Target, a tail assembly chaperone (possibly a single domain of it): MPIVKHTNIGFARVKQYFAPKEGKVYLTPQQVLELNSLMEYATSFRTLASAVATESQYGEHLSKLSAEEIMWVSLGGDYEVKPDFLFEMDQYITDRERRLAYENLLSAEEKTEIMAHVNALKFAVSLYLEEKKHREKRESEESVNIRLDKEGLTFNE

Starting design, a 66-residue minibinder: MSLSREEKFEKYRRDARAVARLLANDVSFRDAIALMMGKNGLPASDPDLMDQYARDIAEVMEELDQ

The two are predicted to dock like this:
């Protein structure tokens, strides 16, 4: 599990402007890694504020966090890292593909076994992505229905 | 050329307090900055102006919190 690596931002008192109103801030491992990359450039509240306001140097994973969450954690606020299946699988697959590419002394049997593990892991990832896509579609449709119900529109069926 | 710390404070103290109030009312930091830029006649679509304004407001917010 990666951890947030603070640089010069530290424990700024201004973090309270971004404190979560309820509960804790949760990050994926990829969000932690992207946040650490951001903080290599954003070494003060001033530069962090600029990066957040312009949404510069965001990756795919940071863009899923609110500005408040990014500010809170970067300024030393409490957070938790959630396990992430895709992160773990990507690390396992990449590690094995690196062995296939760079370990010149692998036997044919060893190469076959490693390729079989990679294929099995990629299949497991594909099943996970299909289930996630189906779940997210269902949840989106439920959210629309809840909004329509609150507005009384579902009675017009 | 560039404004001193004290000059920035006098220029932006009201803006920084307004941003803080917007944050307290669940307006995102980016939206708060863009709104205050609009009130000052600065185009929020210009990334160089957004960059400079956000830096100046953050500096003053930090001083207000002292």
């Amino acid at each position: 599990m990666p951890i947030v690596k603070h640089t010069n931002i530290g424990f700024a008192r201004v973090k309270q402007y971004f404190a979560p109103k309820e509960g804790k801030v949760y990050l994926t491992p990829q969000q932690v890694l992207e946040l650490n990359s951001l903080m290599e450039y954003a070494t003060s509240f001033r530069t962090l504020a600029s990066a957040v306001a312009t949404e510069s140097q965001y990756g795919e994973h940071l863009s899923k966090l609110s500005a408040e969450e990014i500010m809170w954690v970067s300024l030393g606020g409490d957070y938790e890292v959630k396990p992430d299946f895709l992160f773990e699988m990507d690390q396992y697959i990449t590690d094995r593909e690196r062995r296939l590419a760079y370990e010149n002394l692998l036997s044919a049997e060893e190469k076959t076994e490693i390729m079989a593990h990679v294929n099995a892991l990629k299949f497991a990832v594909s099943l996970y992505l299909e289930e996630k896509k189906h779940r997210e579609k269902r949840e989106s449709e439920e959210s629309v229905n809840i909004r329509l119900d609150k507005e009384g529109l579902t009675f017009n069926e | 050329m560039s404004l001193s710390r004290e000059e920035k404070f006098e220029k932006y103290r009201r803006d920084a307090r307004a941003v803080a109030r917007l944050l307290a009312n669940d307006v995102s930091f980016r939206d708060a900055i863009a709104l205050m830029m609009g009130k000052n006649g600065l185009p929020a679509s210009d990334p160089d102006l957004m960059d400079q304004y956000a830096r100046d407001i953050a500096e003053v917010m930090e001083e207000l919190d002292q």

The site was largely helical. Binder helix 1 lay against target Y17 and F18, helix 2 set F29 among target F18, A49, A53 and M71, and helix 3 ran from target T54 past S50, R46 and F45 to R13 and V14. Every structure and outcome described here was computed, not measured in a laboratory. Each round mutated the best design so far, called the parent sequence.

## Round 1: D26G and M36L

In the D26G/M36L variant, the predicted interaction with the target was preserved. Binder D26, in a loop, gave up its salt bridge to target K21, while position 36 in helix 2 made no lasting contact either way. The bridge appeared dispensable, although new bonds from binder D65 to target R13 may have compensated. The parent sequence was kept.

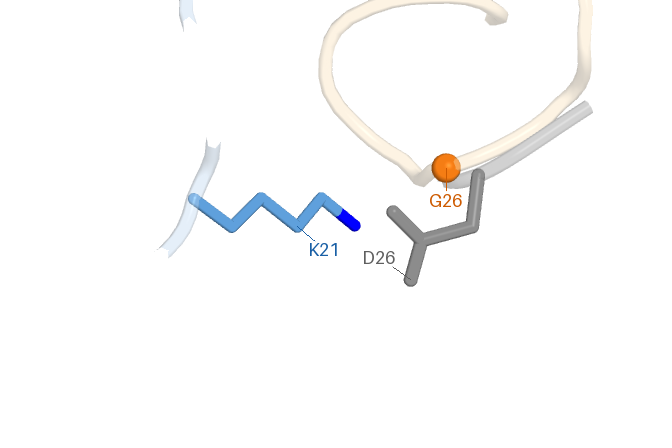
D26G near target K21, with the old side chain in gray, the new residue in orange and the target in blue. These views use one predicted model apiece and draw its polar contacts as dashes; a bond that most other predictions lack is treated as absent in the text.

## Round 2: F29I

F29I was predicted to leave the binder less able to bind the target. Binder F29 had contacted target F18, A49, A53 and M71, with a backbone hydrogen bond to E68. The variant could not be placed reliably and was dropped. The smaller, branched isoleucine probably fitted this hydrophobic patch less well than a flat ring.

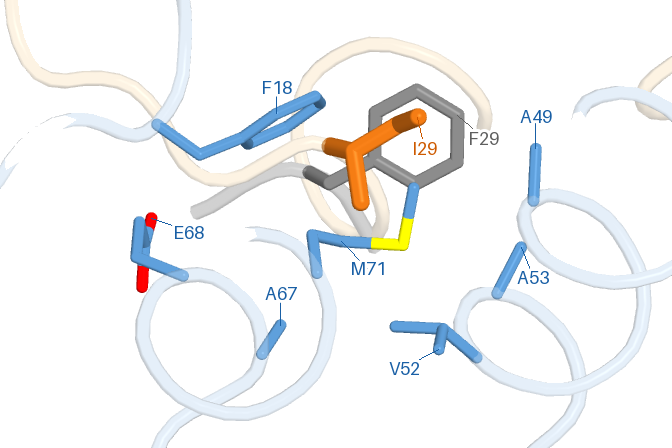
F29I among target F18, A49, A53, E68 and M71.

## Round 3: A24V

Computed affinity following A24V turned out essentially unchanged. In binder helix 1, alanine had only grazed target K21, whereas valine rested against target Y17. The added nonpolar contact brought no evident benefit and was not carried forward.

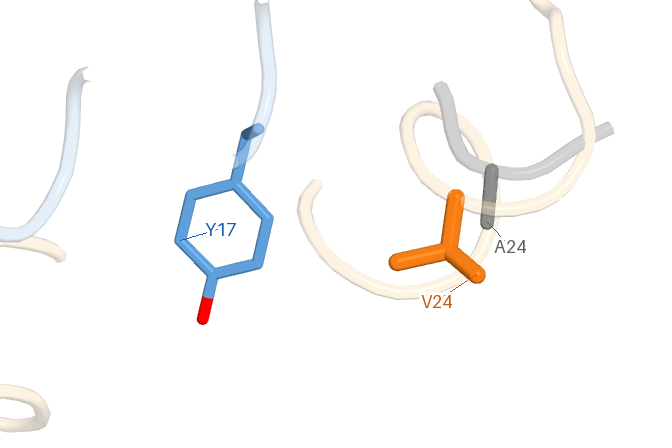
A24V beside target Y17.

## Round 4: L23K and F29Y

The binder with L23K and F29Y underperformed the parent sequence in the prediction. Binder L23 had covered target Y17 and F18, and binder F29 had also met F18. No dependable binding arrangement emerged, and the pair was discarded. A charge and a hydroxyl may have suited this nonpolar surface poorly, but their effects could not be separated.

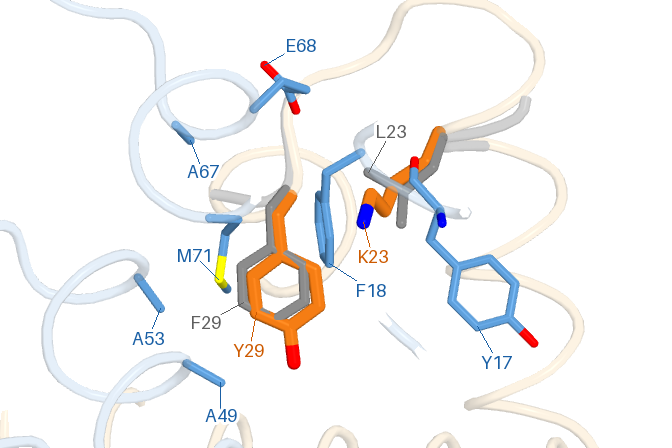
L23K and F29Y overlaid on the earlier pose, with target Y17, F18, A49, A53 and M71.

## Round 5: R55I and E62D

With R55I and E62D, affinity was expected to decrease sharply. In binder helix 3, R55 had lain along target R46 and S50, and E62 against target F45. Shorter side chains may have failed to reach these partners, though the variant's placement was too uncertain to tell. Neither was kept.

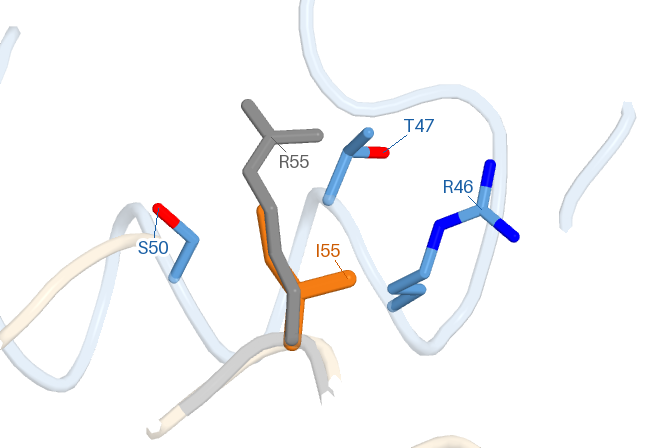
R55I overlaid on the earlier pose, with target R46, T47 and S50.

## Round 6: S28R and F29W

S28R with F29W was a predicted loss for binding. Binder loop residue 28 went from brushing target E68 to forming a salt bridge with it. W29 retained the phenylalanine's partners and added a hydrogen bond to the backbone of target A49, while binder D51 and A54 gained contacts with target S50. These additions did not explain the loss, and the parent sequence stood.

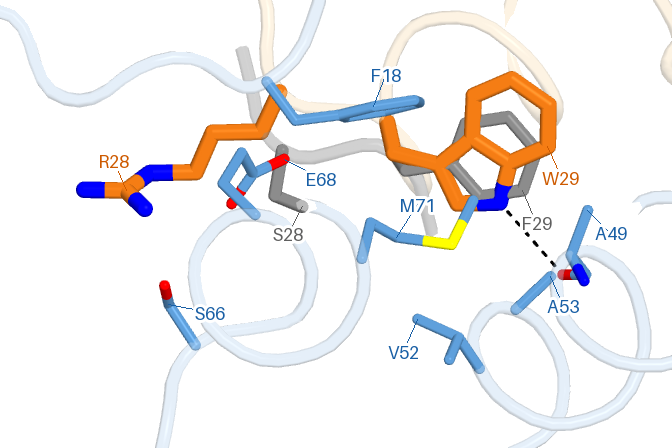
S28R and F29W with target F18, A49, A53, E68 and M71.

## Round 7: D51L

In the D51L variant, the modelled interaction was greatly weakened. Binder D51, in helix 3, had hydrogen-bonded to target S50, which a leucine side chain cannot do. The complex became poorly defined, suggesting that this polar contact helped position the helix. The mutation was rejected.

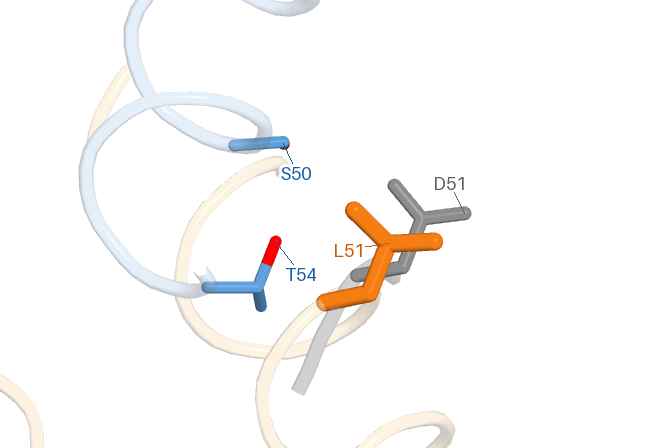
D51L near target S50 and T54.

## Round 8: M50K and D65N

M50K and D65N were predicted to leave the binder better able to bind the target. In helix 3, K50 kept methionine's contacts with target A53 and T54 and added a hydrogen bond to the A53 backbone. At the helix's other end, N65 retained the contact with target V14 and the hydrogen bond to Y17, now also leaned on Y17, and traded packing against R13 for a backbone hydrogen bond. Either mutation could have supplied the gain, and both entered the parent sequence.

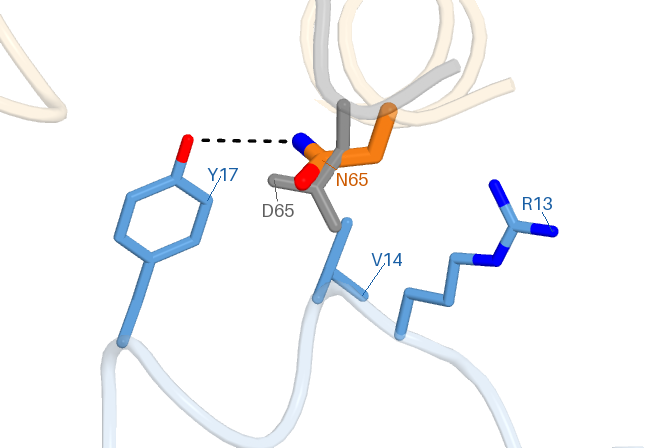
D65N with target R13, V14 and Y17.

## Round 9: R30E and R55V

Predicted affinity following R30E and R55V turned out far lower. Binder R30, in helix 2, had touched target A53, formed a salt bridge with target E55, and hydrogen-bonded to target Y58 and the V52 backbone. Glutamate would plausibly repel that acidic partner, while valine at binder position 55 offered less reach toward target R46 and S50. The variant had no clear binding orientation and was dropped.

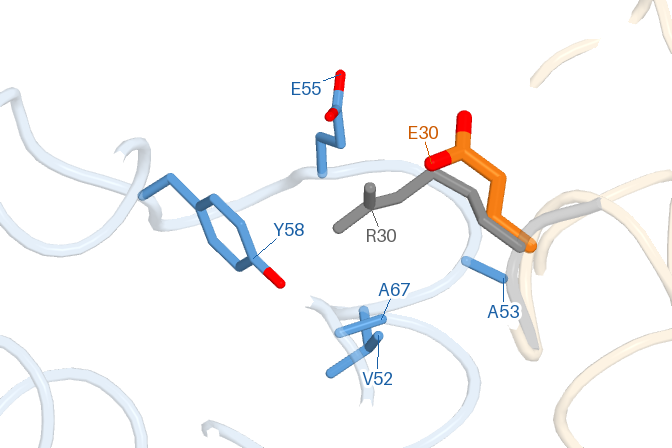
R30E overlaid on the earlier pose, with target V52, A53, E55 and Y58.

## Round 10: A58V and E62Q

The binder with A58V and E62Q fell far short of the parent sequence in computed binding. Both original helix 3 residues had met target F45, and the variant could not be positioned with confidence. Valine may have crowded the ring, or the lost charge may have mattered. Neither mutation was retained.

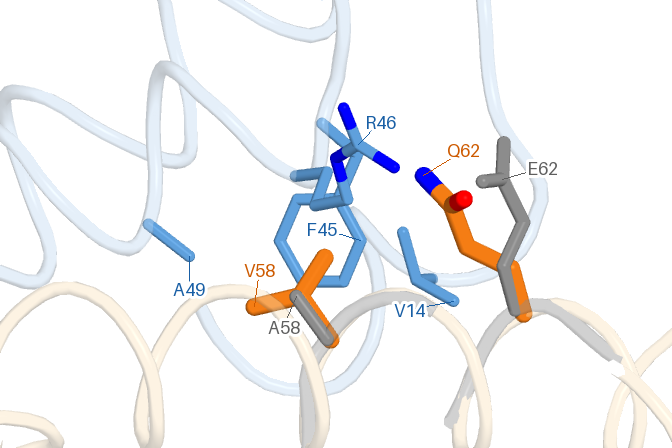
A58V and E62Q overlaid on the earlier pose, with target V14, F45, R46 and A49.

## Round 11: I33K

With I33K, affinity was expected to drop steeply. Binder I33, in helix 2, had no persistent target contact, so its contacts did not explain why the complex became uncertain. One possibility was that it supported the binder's own hydrophobic packing. Isoleucine stayed.

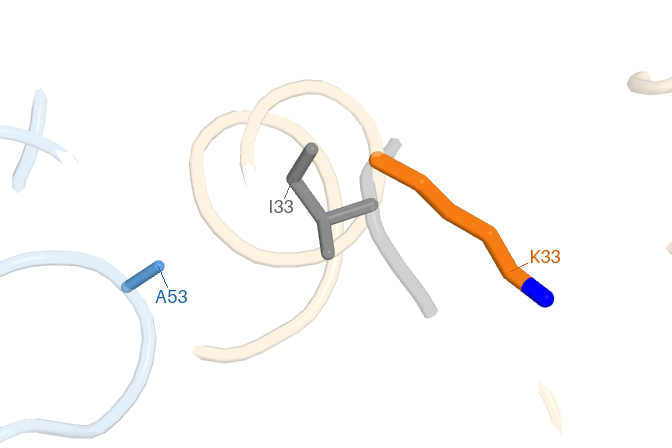
I33K near target A53.

## Round 12: A24M and E62N

A24M with E62N was a large predicted loss for binding. Binder A24 had scarcely reached target K21, E62 had rested on target F45, and no reliable complex was obtained for the variant, which was set aside. Every replacement of E62 had accompanied a large loss, but always alongside another mutation.

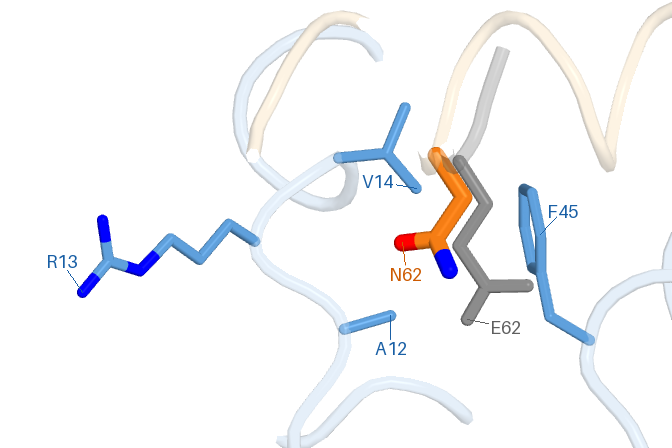
E62N with target A12, R13, V14 and F45.

## Round 13: S28Q and R30A

In the S28Q/R30A variant, the predicted interaction was severely weakened. Its placement was unresolved, and it was not kept. Binder S28 had made only marginal contact with target E68, so the likelier cause was removal of the arginine, whose bonds to target V52, E55 and Y58 alanine could not reproduce.

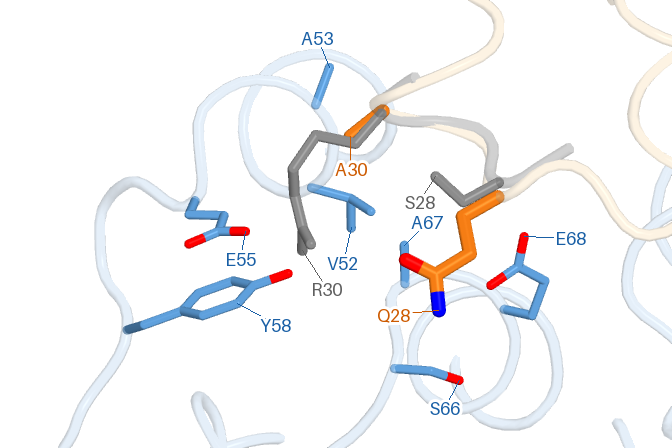
S28Q and R30A with target V52, A53, E55, Y58 and E68.

## Round 14: A24Q

A24Q was predicted to make the binder better at binding its target. Glutamine reached from helix 1 to target Y17, where alanine had merely skimmed K21. Elsewhere, binder R30 gained contact with target A67, and binder E59 lost a salt bridge to target R46. Valine had also reached Y17 without benefit, so glutamine's length or polarity may have mattered. Q24 joined the parent sequence.

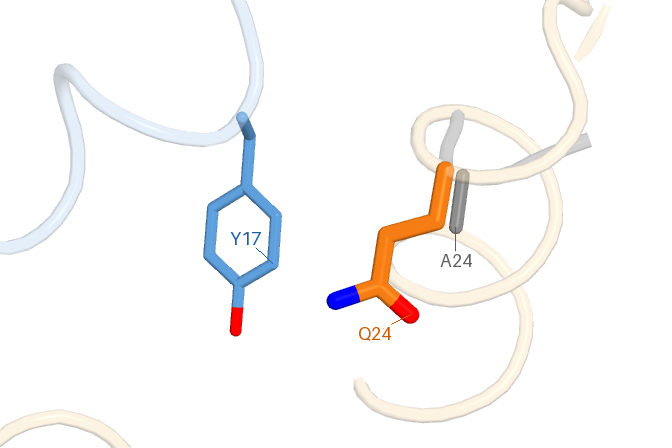
A24Q beside target Y17.

## Round 15: R55M

Modelled affinity following R55M turned out about the same. Methionine maintained the packing against target R46 and S50 while removing a positive charge close to R46. Binder K50 gained a hydrogen bond to the target A53 backbone, and binder R30 lost touch with target A67. A long, flexible chain thus seemed sufficient at binder position 55, but the parent sequence was unchanged.

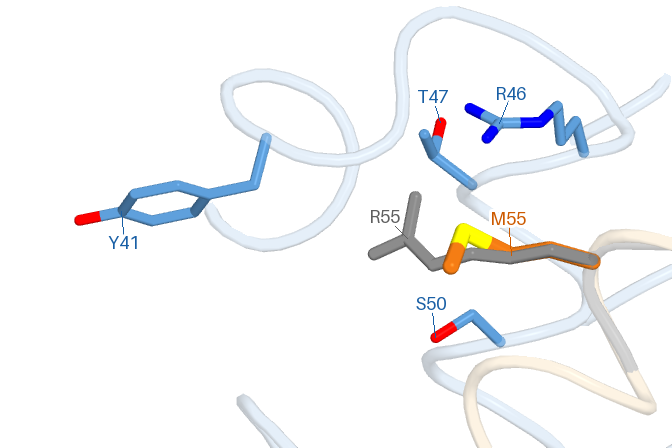
R55M with target Y41, R46, T47 and S50.

## Round 16: R55K and E59D

The binder with R55K and E59D was predicted to outbind the parent sequence. In helix 3, K55 still lay along target R46 and S50, without arginine's close approach of like charges. D59 packed against target R46 and formed a salt bridge where glutamate had made only slight contact. Binder K8 now sat near R46, and binder R30 lost contact with target A67. Better charge pairing probably helped, although neither mutation was tested alone. Both were carried forward.

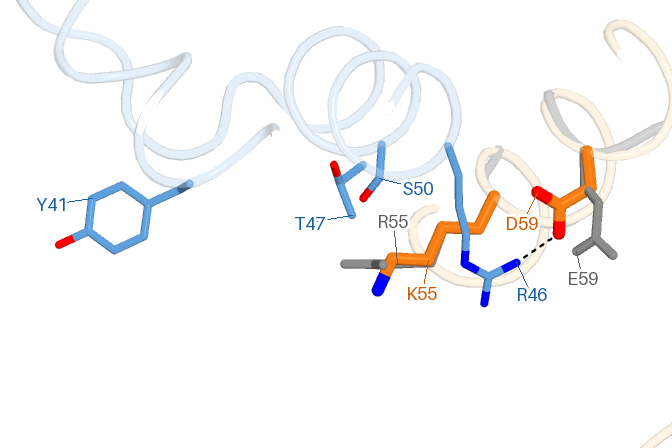
R55K and E59D with target Y41, R46, T47 and S50.

## Round 17: R30H and D51L

With R30H and D51L, affinity was expected to decrease greatly. Binder H30 still touched target A53 and E55 but lacked arginine's salt bridge and hydrogen bonds. L51 likewise touched target S50 without a hydrogen bond. Among other shifts, binder Q24 left target Y17 for a backbone hydrogen bond with K21. Packing apparently could not replace the lost polar bonds, consistent with D51L alone, and the pair was rejected.

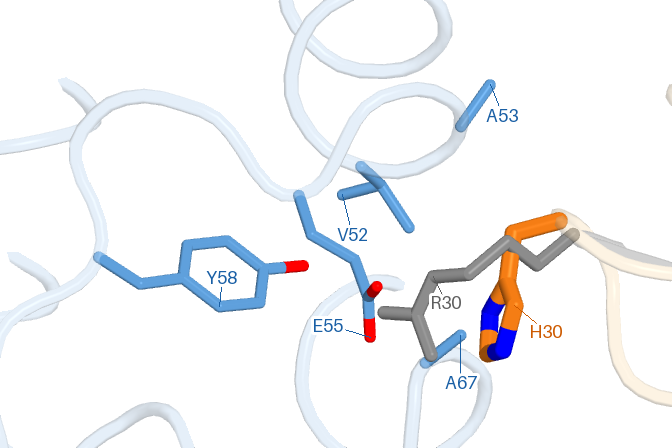
R30H with target V52, A53, E55, Y58 and A67.

## Round 18: K8N

K8N was binding-neutral in the prediction. Lysine in binder helix 1 had placed a like charge near target R46, whereas asparagine made no sustained contact. Any repulsion was presumably minor, and K8 remained.

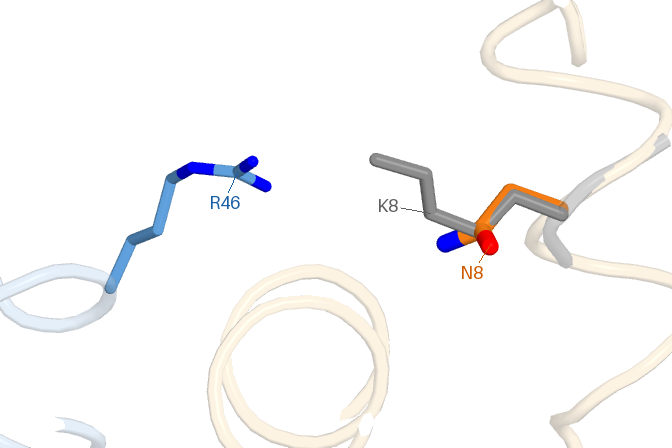
K8N near target R46.

## The final design and what the target favored

The best design carried A24Q, M50K, R55K, E59D and D65N. Its interface was modelled with confidence, and its predicted binding was far better than that of the starting design.

Final sequence: MSLSREEKFEKYRRDARAVARLLQNDVSFRDAIALMMGKNGLPASDPDLKDQYAKDIADVMEELNQ

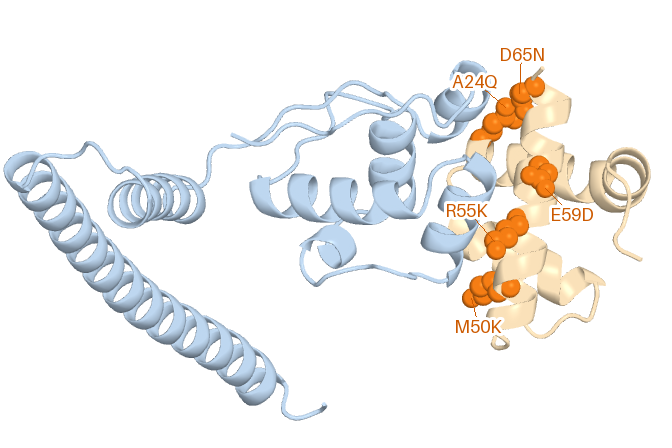
The final complex, with the target in pale blue, the binder in pale orange and the side chains that differ from the start as orange spheres.

The predictions favored a hydrophobic center, with binder F29 against target F18, A49, A53 and M71, and binder L23 beside it. Around this center they favored specific polar partners: arginine at binder position 30 for target E55, Y58 and the V52 backbone, and aspartate at 51 for target S50. Glutamine at 24, against target Y17, helped on its own. Binder K50 and N65 helped as a pair at the ends of helix 3, as did K55 and D59 around target R46.

Binder positions 8, 26 and 36 tolerated the changes tried. The predictions disfavored isoleucine at 29, lysine at 33 and leucine at 51. With less certainty, because the mutations came in pairs, they also argued against a charge at binder position 23, larger rings at 29, β-branched residues at 55 or 58, and replacing R30 or E62.